Student: The target is the fluoroacetyl-CoA-specific thioesterase-like domain-containing protein: MKDALKPGLAYEFRYQVPLERTVPHLLPESEEFQQMPKVLASGFMVGLIEWACIQAIKPFLDWPREQTVGIGFQLSHSAPTPPGHTVTIRVELSQVEGRKLTFMVQAADESELISQGVHERFIIDADRFRIKAASKAR

The starting minibinder is: MEELDGKGYEISVKIPYPKFDEDSKKEGLEIAKEYLKMFNANKDYEAKIKTEFDEKNNIFTIRIFPKKRER

Folding the sequences together gives this model.
Amino acid sequence: MKDALKPGLAYEFRYQVPLERTVPHLLPESEEFQQMPKVLASGFMVGLIEWACIQAIKPFLDWPREQTVGIGFQLSHSAPTPPGHTVTIRVELSQVEGRKLTFMVQAADESELISQGVHERFIIDADRFRIKAASKAR
Amino acid sequence: MEELDGKGYEISVKIPYPKFDEDSKKEGLEIAKEYLKMFNANKDYEAKIKTEFDEKNNIFTIRIFPKKRER
Repeated sequence: MKDALKPGLAYEFRYQVPLERTVPHLLPESEEFQQMPKVLASGFMVGLIEWACIQAIKPFLDWPREQTVGIGFQLSHSAPTPPGHTVTIRVELSQVEGRKLTFMVQAADESELISQGVHERFIIDADRFRIKAASKAR
Repeated sequence: MEELDGKGYEISVKIPYPKFDEDSKKEGLEIAKEYLKMFNANKDYEAKIKTEFDEKNNIFTIRIFPKKRER
């Protein structure tokens, strides 16, 4: 991790919502989701917020040996976004506590704010993390 | 510069630096190159980059502008 990874790092990322990121596609085995409106699913929106944070910090890491995993979310999803519309995701690193990173996050579509909150990530050694996860599968 | 969706030249990065010396400026430019490399991995797009050192506020700003490749 580079010393330049400090609170105040801000990153803006734009994503045009494809049909495949709408609610019916979140869990394809769910009959209930398949019948729901075709708008950006909250689960996919959370993934986009993760990805924006990952993009923001990747140049400061020894990638792919150093990675991060998500360890917390406190997010609203206050408005629907249709497919074909663009979501702008803004993240700001607000705190660095050892390997723990705290982001203030917000997302807006072409019309209005659709999400705001906090996302936490933890810096890992990817090889050690993989070994630890594999020990649970034995 | 051709914008994605006519509005988006907007990957904007702000990196705080407690001081701007030659080492910090060099590091900031290397980080900007890493961001540029990230976005140039998409074969359909070529990204251009603008950087600015705001010494008053100790902020390095990187703006990245995707442009669709000619075919």

Tutor: All structures and outcomes here are computed, with no experimental measurement behind them.

Student: Does D5E + Y35E make this a weaker binder?

Tutor: Yes, it is predicted to be far weaker. Binder D5, in a loop, has no lasting target contact, but Y35, in the first helix, rests against target Y11, A56 and P59 and hydrogen-bonds to the backbone of A56. The mutant cannot be placed reliably on the target. Trading that ring for a charge in a largely nonpolar site is the likelier cause, though both mutations come together.

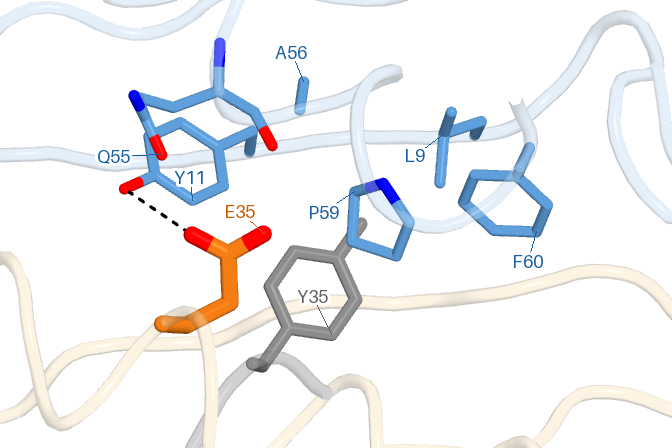
Y35E near target Y11, A56, P59 and F60, with the old side chain gray, the new one orange and target residues blue. Only one of the repeated predictions is pictured each time, with dashes for its possible hydrogen bonds; the text follows the consensus of the predictions, so the two can differ.

Student: What is the effect of S12I on binding?

Tutor: Positive, and the predicted gain is large. Binder position 12, in the first strand, shares a backbone hydrogen bond with target E12. Isoleucine keeps that bond and adds side-chain contact with the same residue. Its branched shape also suits a strand, so it may steady the pairing. This mutant becomes the working design.

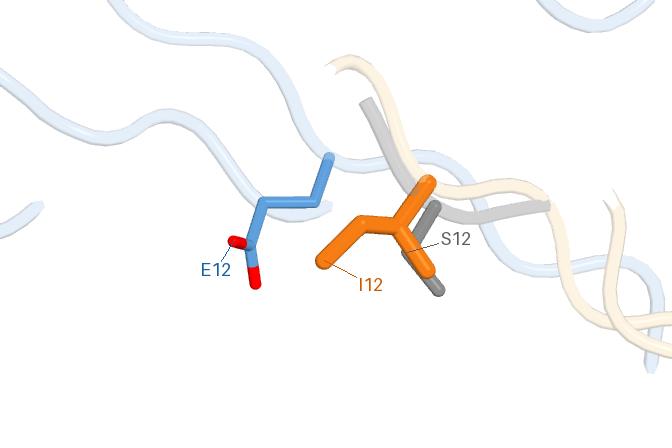
S12I beside target E12.

Student: Were the binder to carry L4H + P16E, how would it fare?

Tutor: Likely worse than the working design. Binder loop position 4 makes no regular contact as leucine or histidine. P16, in the first strand, lies against target G8, whereas glutamate only grazes it. A compact ring may fit against glycine better than a flexible, charged chain does, but L4H could also contribute.

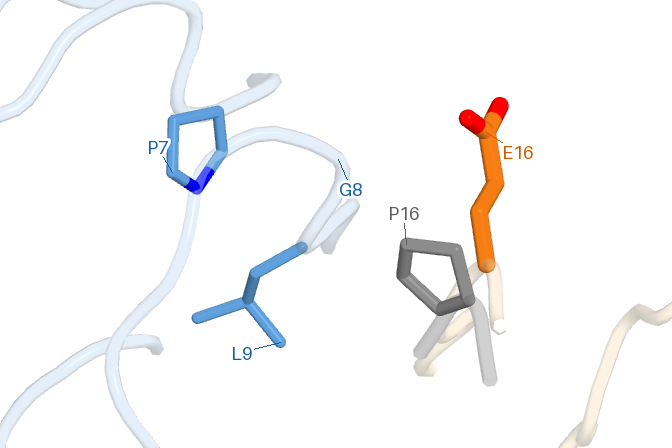
P16E near target P7, G8 and L9.

Student: Can P18D be regarded as beneficial?

Tutor: No, it is predicted to be detrimental. Binder P18 sits in a loop with no stable target contact, and aspartate gains a salt bridge to target K6. The contacts don't explain the decline. Perhaps an exposed charge pair is worth less than the rigidity proline gives the loop.

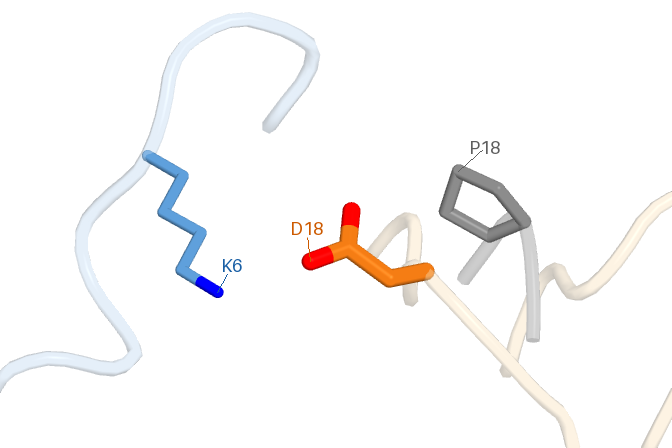
P18D beside target K6.

Student: Would E2N + E34L weaken binding?

Tutor: No, binding is predicted to be stronger, in fact. Binder loop position 2 goes from no consistent contact to touching target Y15. In the first helix, E34 lies against target P59, while leucine meets target K2, plausibly along its hydrocarbon stretch. Binder Y35 also gains target F60, and binder E27 loses target A4. Neither mutation can take the credit alone, and both join S12I in the working design.

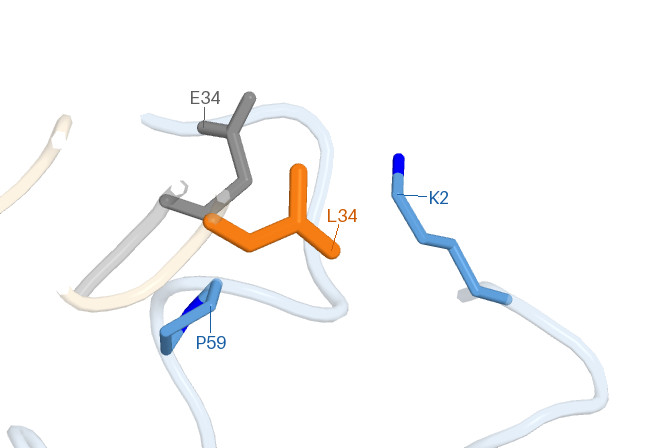
E34L with target K2 and P59.

Student: What does Y35F do?

Tutor: Negative, with a large predicted loss. The binder's ring still meets target Y11, A56, P59 and F60, but without the hydroxyl it cannot hydrogen-bond to the A56 backbone. Binder E27 regains target A4, which does not compensate. This single mutation suggests that the hydroxyl is a key anchor, consistent with the Y35E mutant.

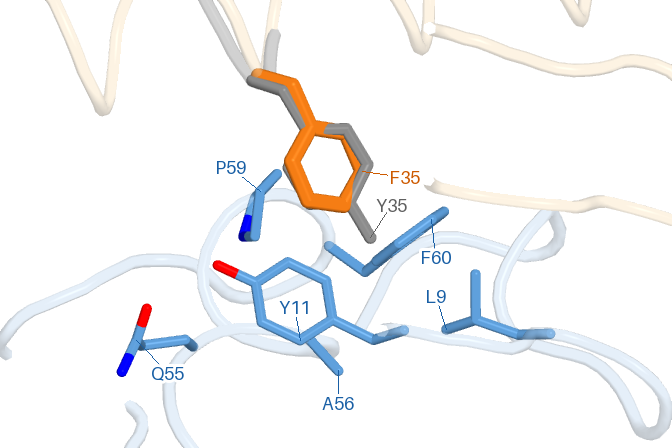
Y35F among target Y11, A56, P59 and F60.

Student: How would I12F + M38F compare with the working design?

Tutor: It is expected to do worse. At binder position 12, phenylalanine keeps the backbone bond to target E12 but loses the side-chain contact. M38, in the first helix, reaches target Q55, K58 and P59, while phenylalanine misses Q55. Binder L34 also loses target K2, and binder Y35 loses target F60. Rigid rings may fit these spots poorly, though their effects can't be separated.

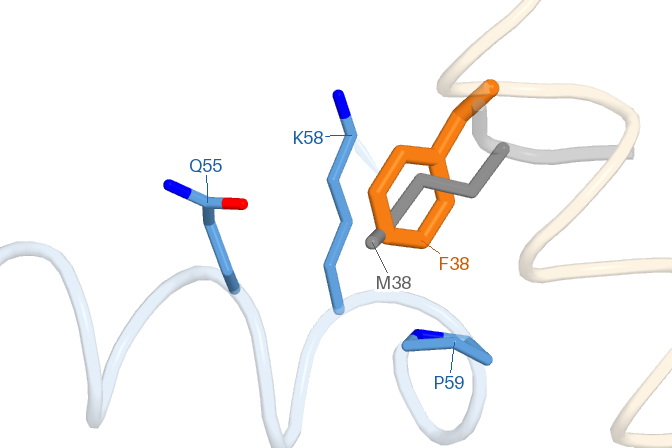
M38F beside target Q55, K58 and P59.

Student: Does Y17F + R63Y help the binder engage the target?

Tutor: No, it is predicted to be inconsequential. Binder position 17 is in a loop and 63 is in the third strand, and neither holds a target contact before or after. The working design stays as it is.

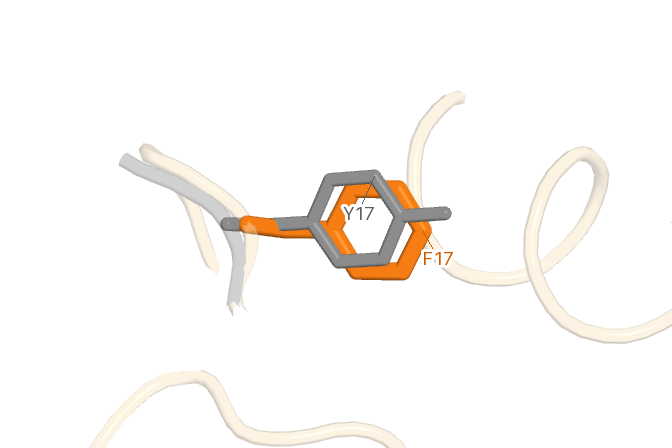
Y17F, with no target residue close enough to draw.

Student: Is the M1L + V13Y mutant a weaker binder?

Tutor: Yes, far weaker in the prediction. Binder M1, at the chain's start, only brushes target W51, while V13, in the first strand, nestles against target Y11. With both mutations, no dependable bound arrangement emerges. I suspect tyrosine is too bulky for valine's space and disrupts the strand pairing, but M1L isn't ruled out.

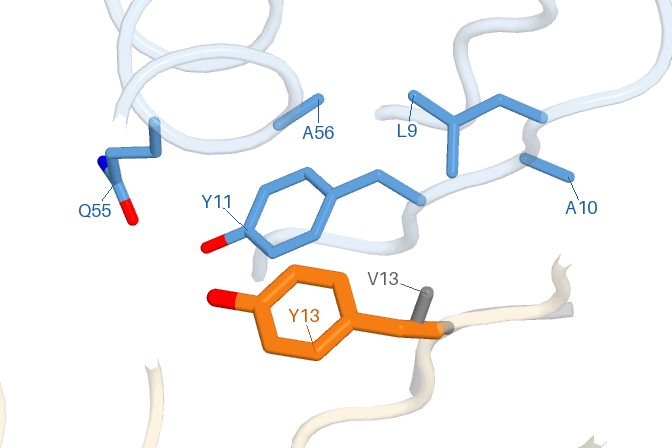
V13Y near target L9, A10, Y11, Q55 and A56.

Student: What is the verdict on L29E?

Tutor: Neutral, as modelled. Binder position 29 is in the first helix, but neither leucine nor glutamate engages the target, which probably explains why a charge is tolerated there.

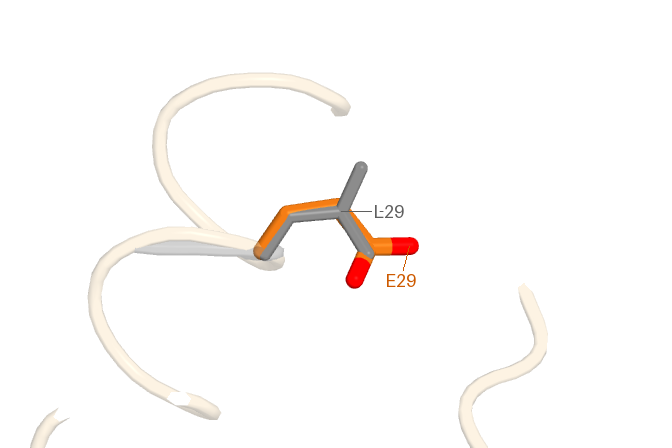
L29E, with no target residue near enough to show.

Student: And how would L29E + E46T fare?

Tutor: Likely on par with the working design. Binder position 29 again makes no lasting contact, and neither does 46, in the second strand, as glutamate or threonine. Neither mutation is kept.

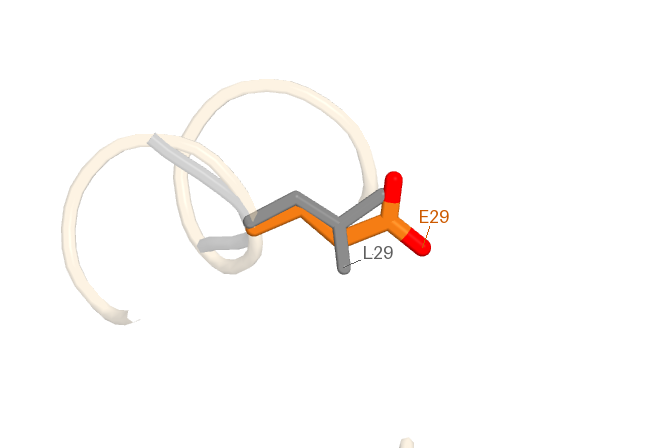
L29E in this double mutant, with no target residue in drawing range.

Student: Is I11F + K14L beneficial?

Tutor: No, it is predicted to be strongly detrimental. Both positions lie in the binder's first strand. I11 touches target Y11, and phenylalanine adds target F13. Leucine keeps K14's backbone hydrogen bond to target A10 and adds side-chain contact there. These extra contacts don't account for the loss. The larger ring may strain the strand pairing, or lysine's charge may matter, but this mutant can't distinguish the two.

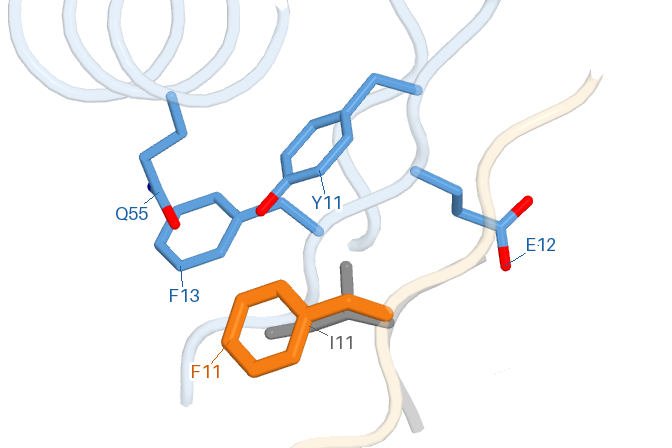
I11F near target Y11, E12, F13 and Q55.

Student: Might Y9F + L34V make binding weaker?

Tutor: Yes, it is computed to be much weaker. Binder Y9, in the loop before the first strand, lies against target R14 and T86, whereas phenylalanine meets target F13 instead. At binder position 34, valine touches target P59 rather than K2, and binder Y35 loses target F60. Tyrosine's hydroxyl may suit its polar neighbours, and valine is less comfortable in a helix than leucine, so either mutation could hurt.

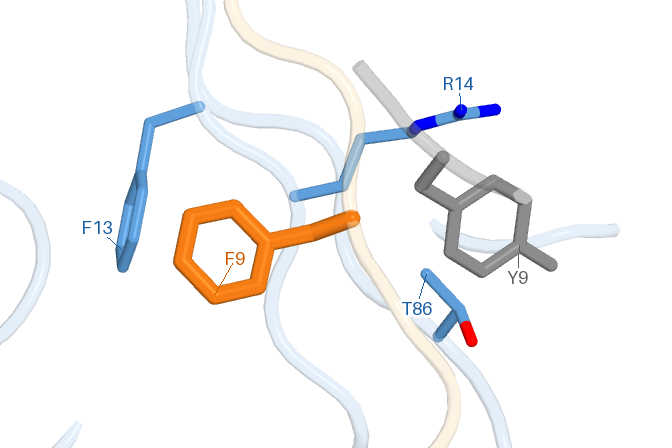
Y9F with target F13, R14 and T86.

Student: How does L4N + F39D affect binding?

Tutor: Negatively, by a wide predicted margin. Binder position 4 still has no regular contact. F39, in the first helix, skims target Y11 and Q55, which aspartate does not, and binder L34 loses target K2. That seems little to explain so large a drop. F39 may support the binder's own fold beside the interface, a role a small charged residue would fill badly, though L4N may contribute.

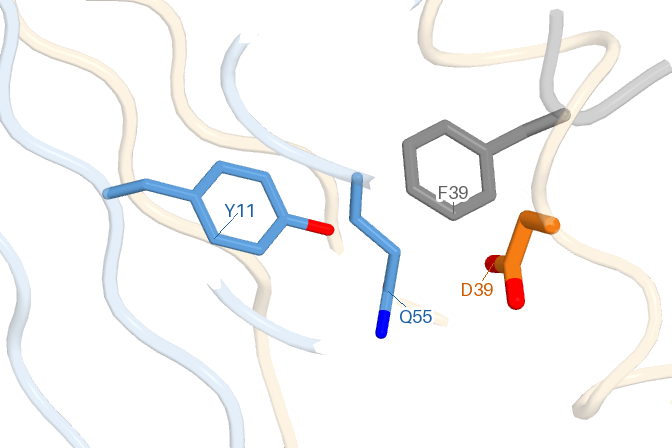
F39D near target Y11 and Q55.

Student: Were the binder to carry I49V, where would it stand?

Tutor: Probably about level with the working design. Binder position 49, in the second strand, has no sustained target contact with either residue, and valine preserves the branched, nonpolar character. It isn't carried forward.

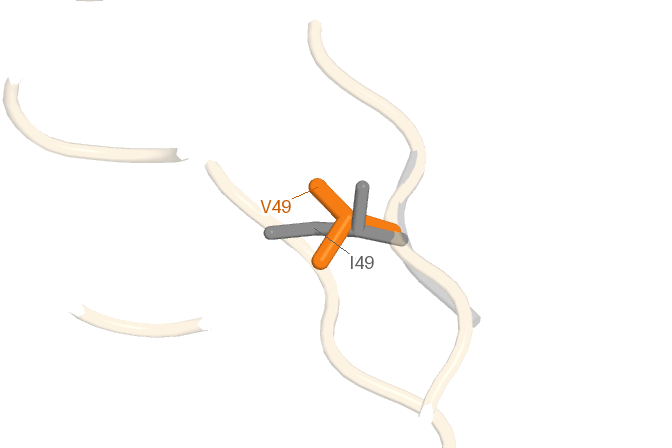
I49V, with no target residue close enough to appear.

Student: Can I11S + L34S be counted as a benefit?

Tutor: No, the prediction is that it is detrimental. Serine at binder position 11 still touches target Y11 and even gains a hydrogen bond to it. Serine at binder position 34 contacts target P59 in place of K2. The new bond may not repay the nonpolar surface given up, although the cost can't be assigned to one position.

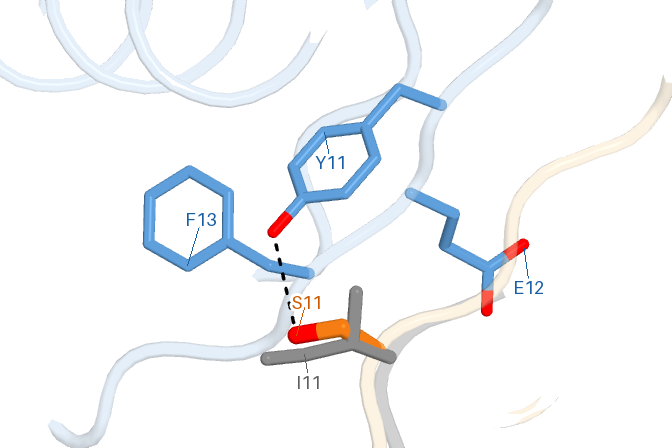
I11S beside target Y11, E12 and F13.

Student: Does E10P + L34E give a weaker binder?

Tutor: Not weaker, just about equivalent in the prediction. Binder loop position 10 only grazes target E12 as either residue. Restoring glutamate at binder position 34 swaps target K2 for P59, and binder Y35 loses target F60. Unless proline offsets a loss, this suggests that leucine at 34 is dispensable, as is the contact between Y35 and F60. The working design is unchanged.

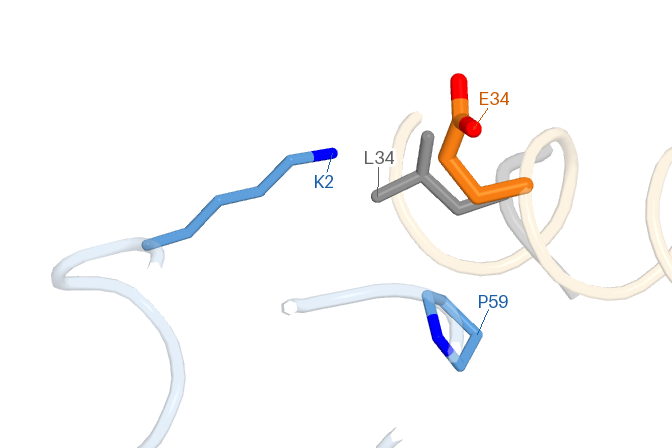
L34E with target K2 and P59.

Student: Which design is best overall?

Tutor: The working design with E2N + S12I + E34L, which has a confidently modelled interface and is predicted to bind far better than the start: MNELDGKGYEIIVKIPYPKFDEDSKKEGLEIAKLYLKMFNANKDYEAKIKTEFDEKNNIFTIRIFPKKRER

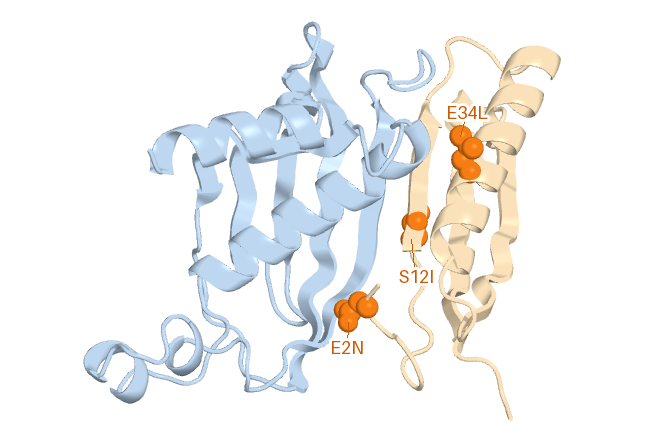
The final complex, with the target pale blue, the binder pale orange and the side chains that differ from the start as orange spheres.

Student: So what does this target want from a binder?

Tutor: The predictions favor a strand paired with the target's strand, and a helix covering the patch alongside. In the binder's strand, positions 12 and 14 make backbone hydrogen bonds to target E12 and A10, and isoleucine at 12 is the clearest single gain. Branched, nonpolar I11 and V13 meet target Y11, and compact P16 meets target G8.

In the binder's helix, they favor tyrosine at 35, with its ring against target Y11, A56 and P59 and its hydroxyl bonded to the A56 backbone. Binder I31 covers target F60, and flexible M38 spans target Q55, K58 and P59. Position 34 appears to accept leucine or glutamate. At the edges, binder N2 meets target Y15, and binder Y9 meets target R14 and T86.

They argue most directly against removing the hydroxyl at binder position 35 or replacing P18 with aspartate. Paired mutations also warn, less certainly, against aromatic rings at binder positions 11, 12, 13 and 38, and against a charge at 16 or 39. The mutations at binder positions 17, 29, 46, 49 and 63, away from the interface, make little predicted difference, and an added salt bridge or hydrogen bond does not by itself make a better design.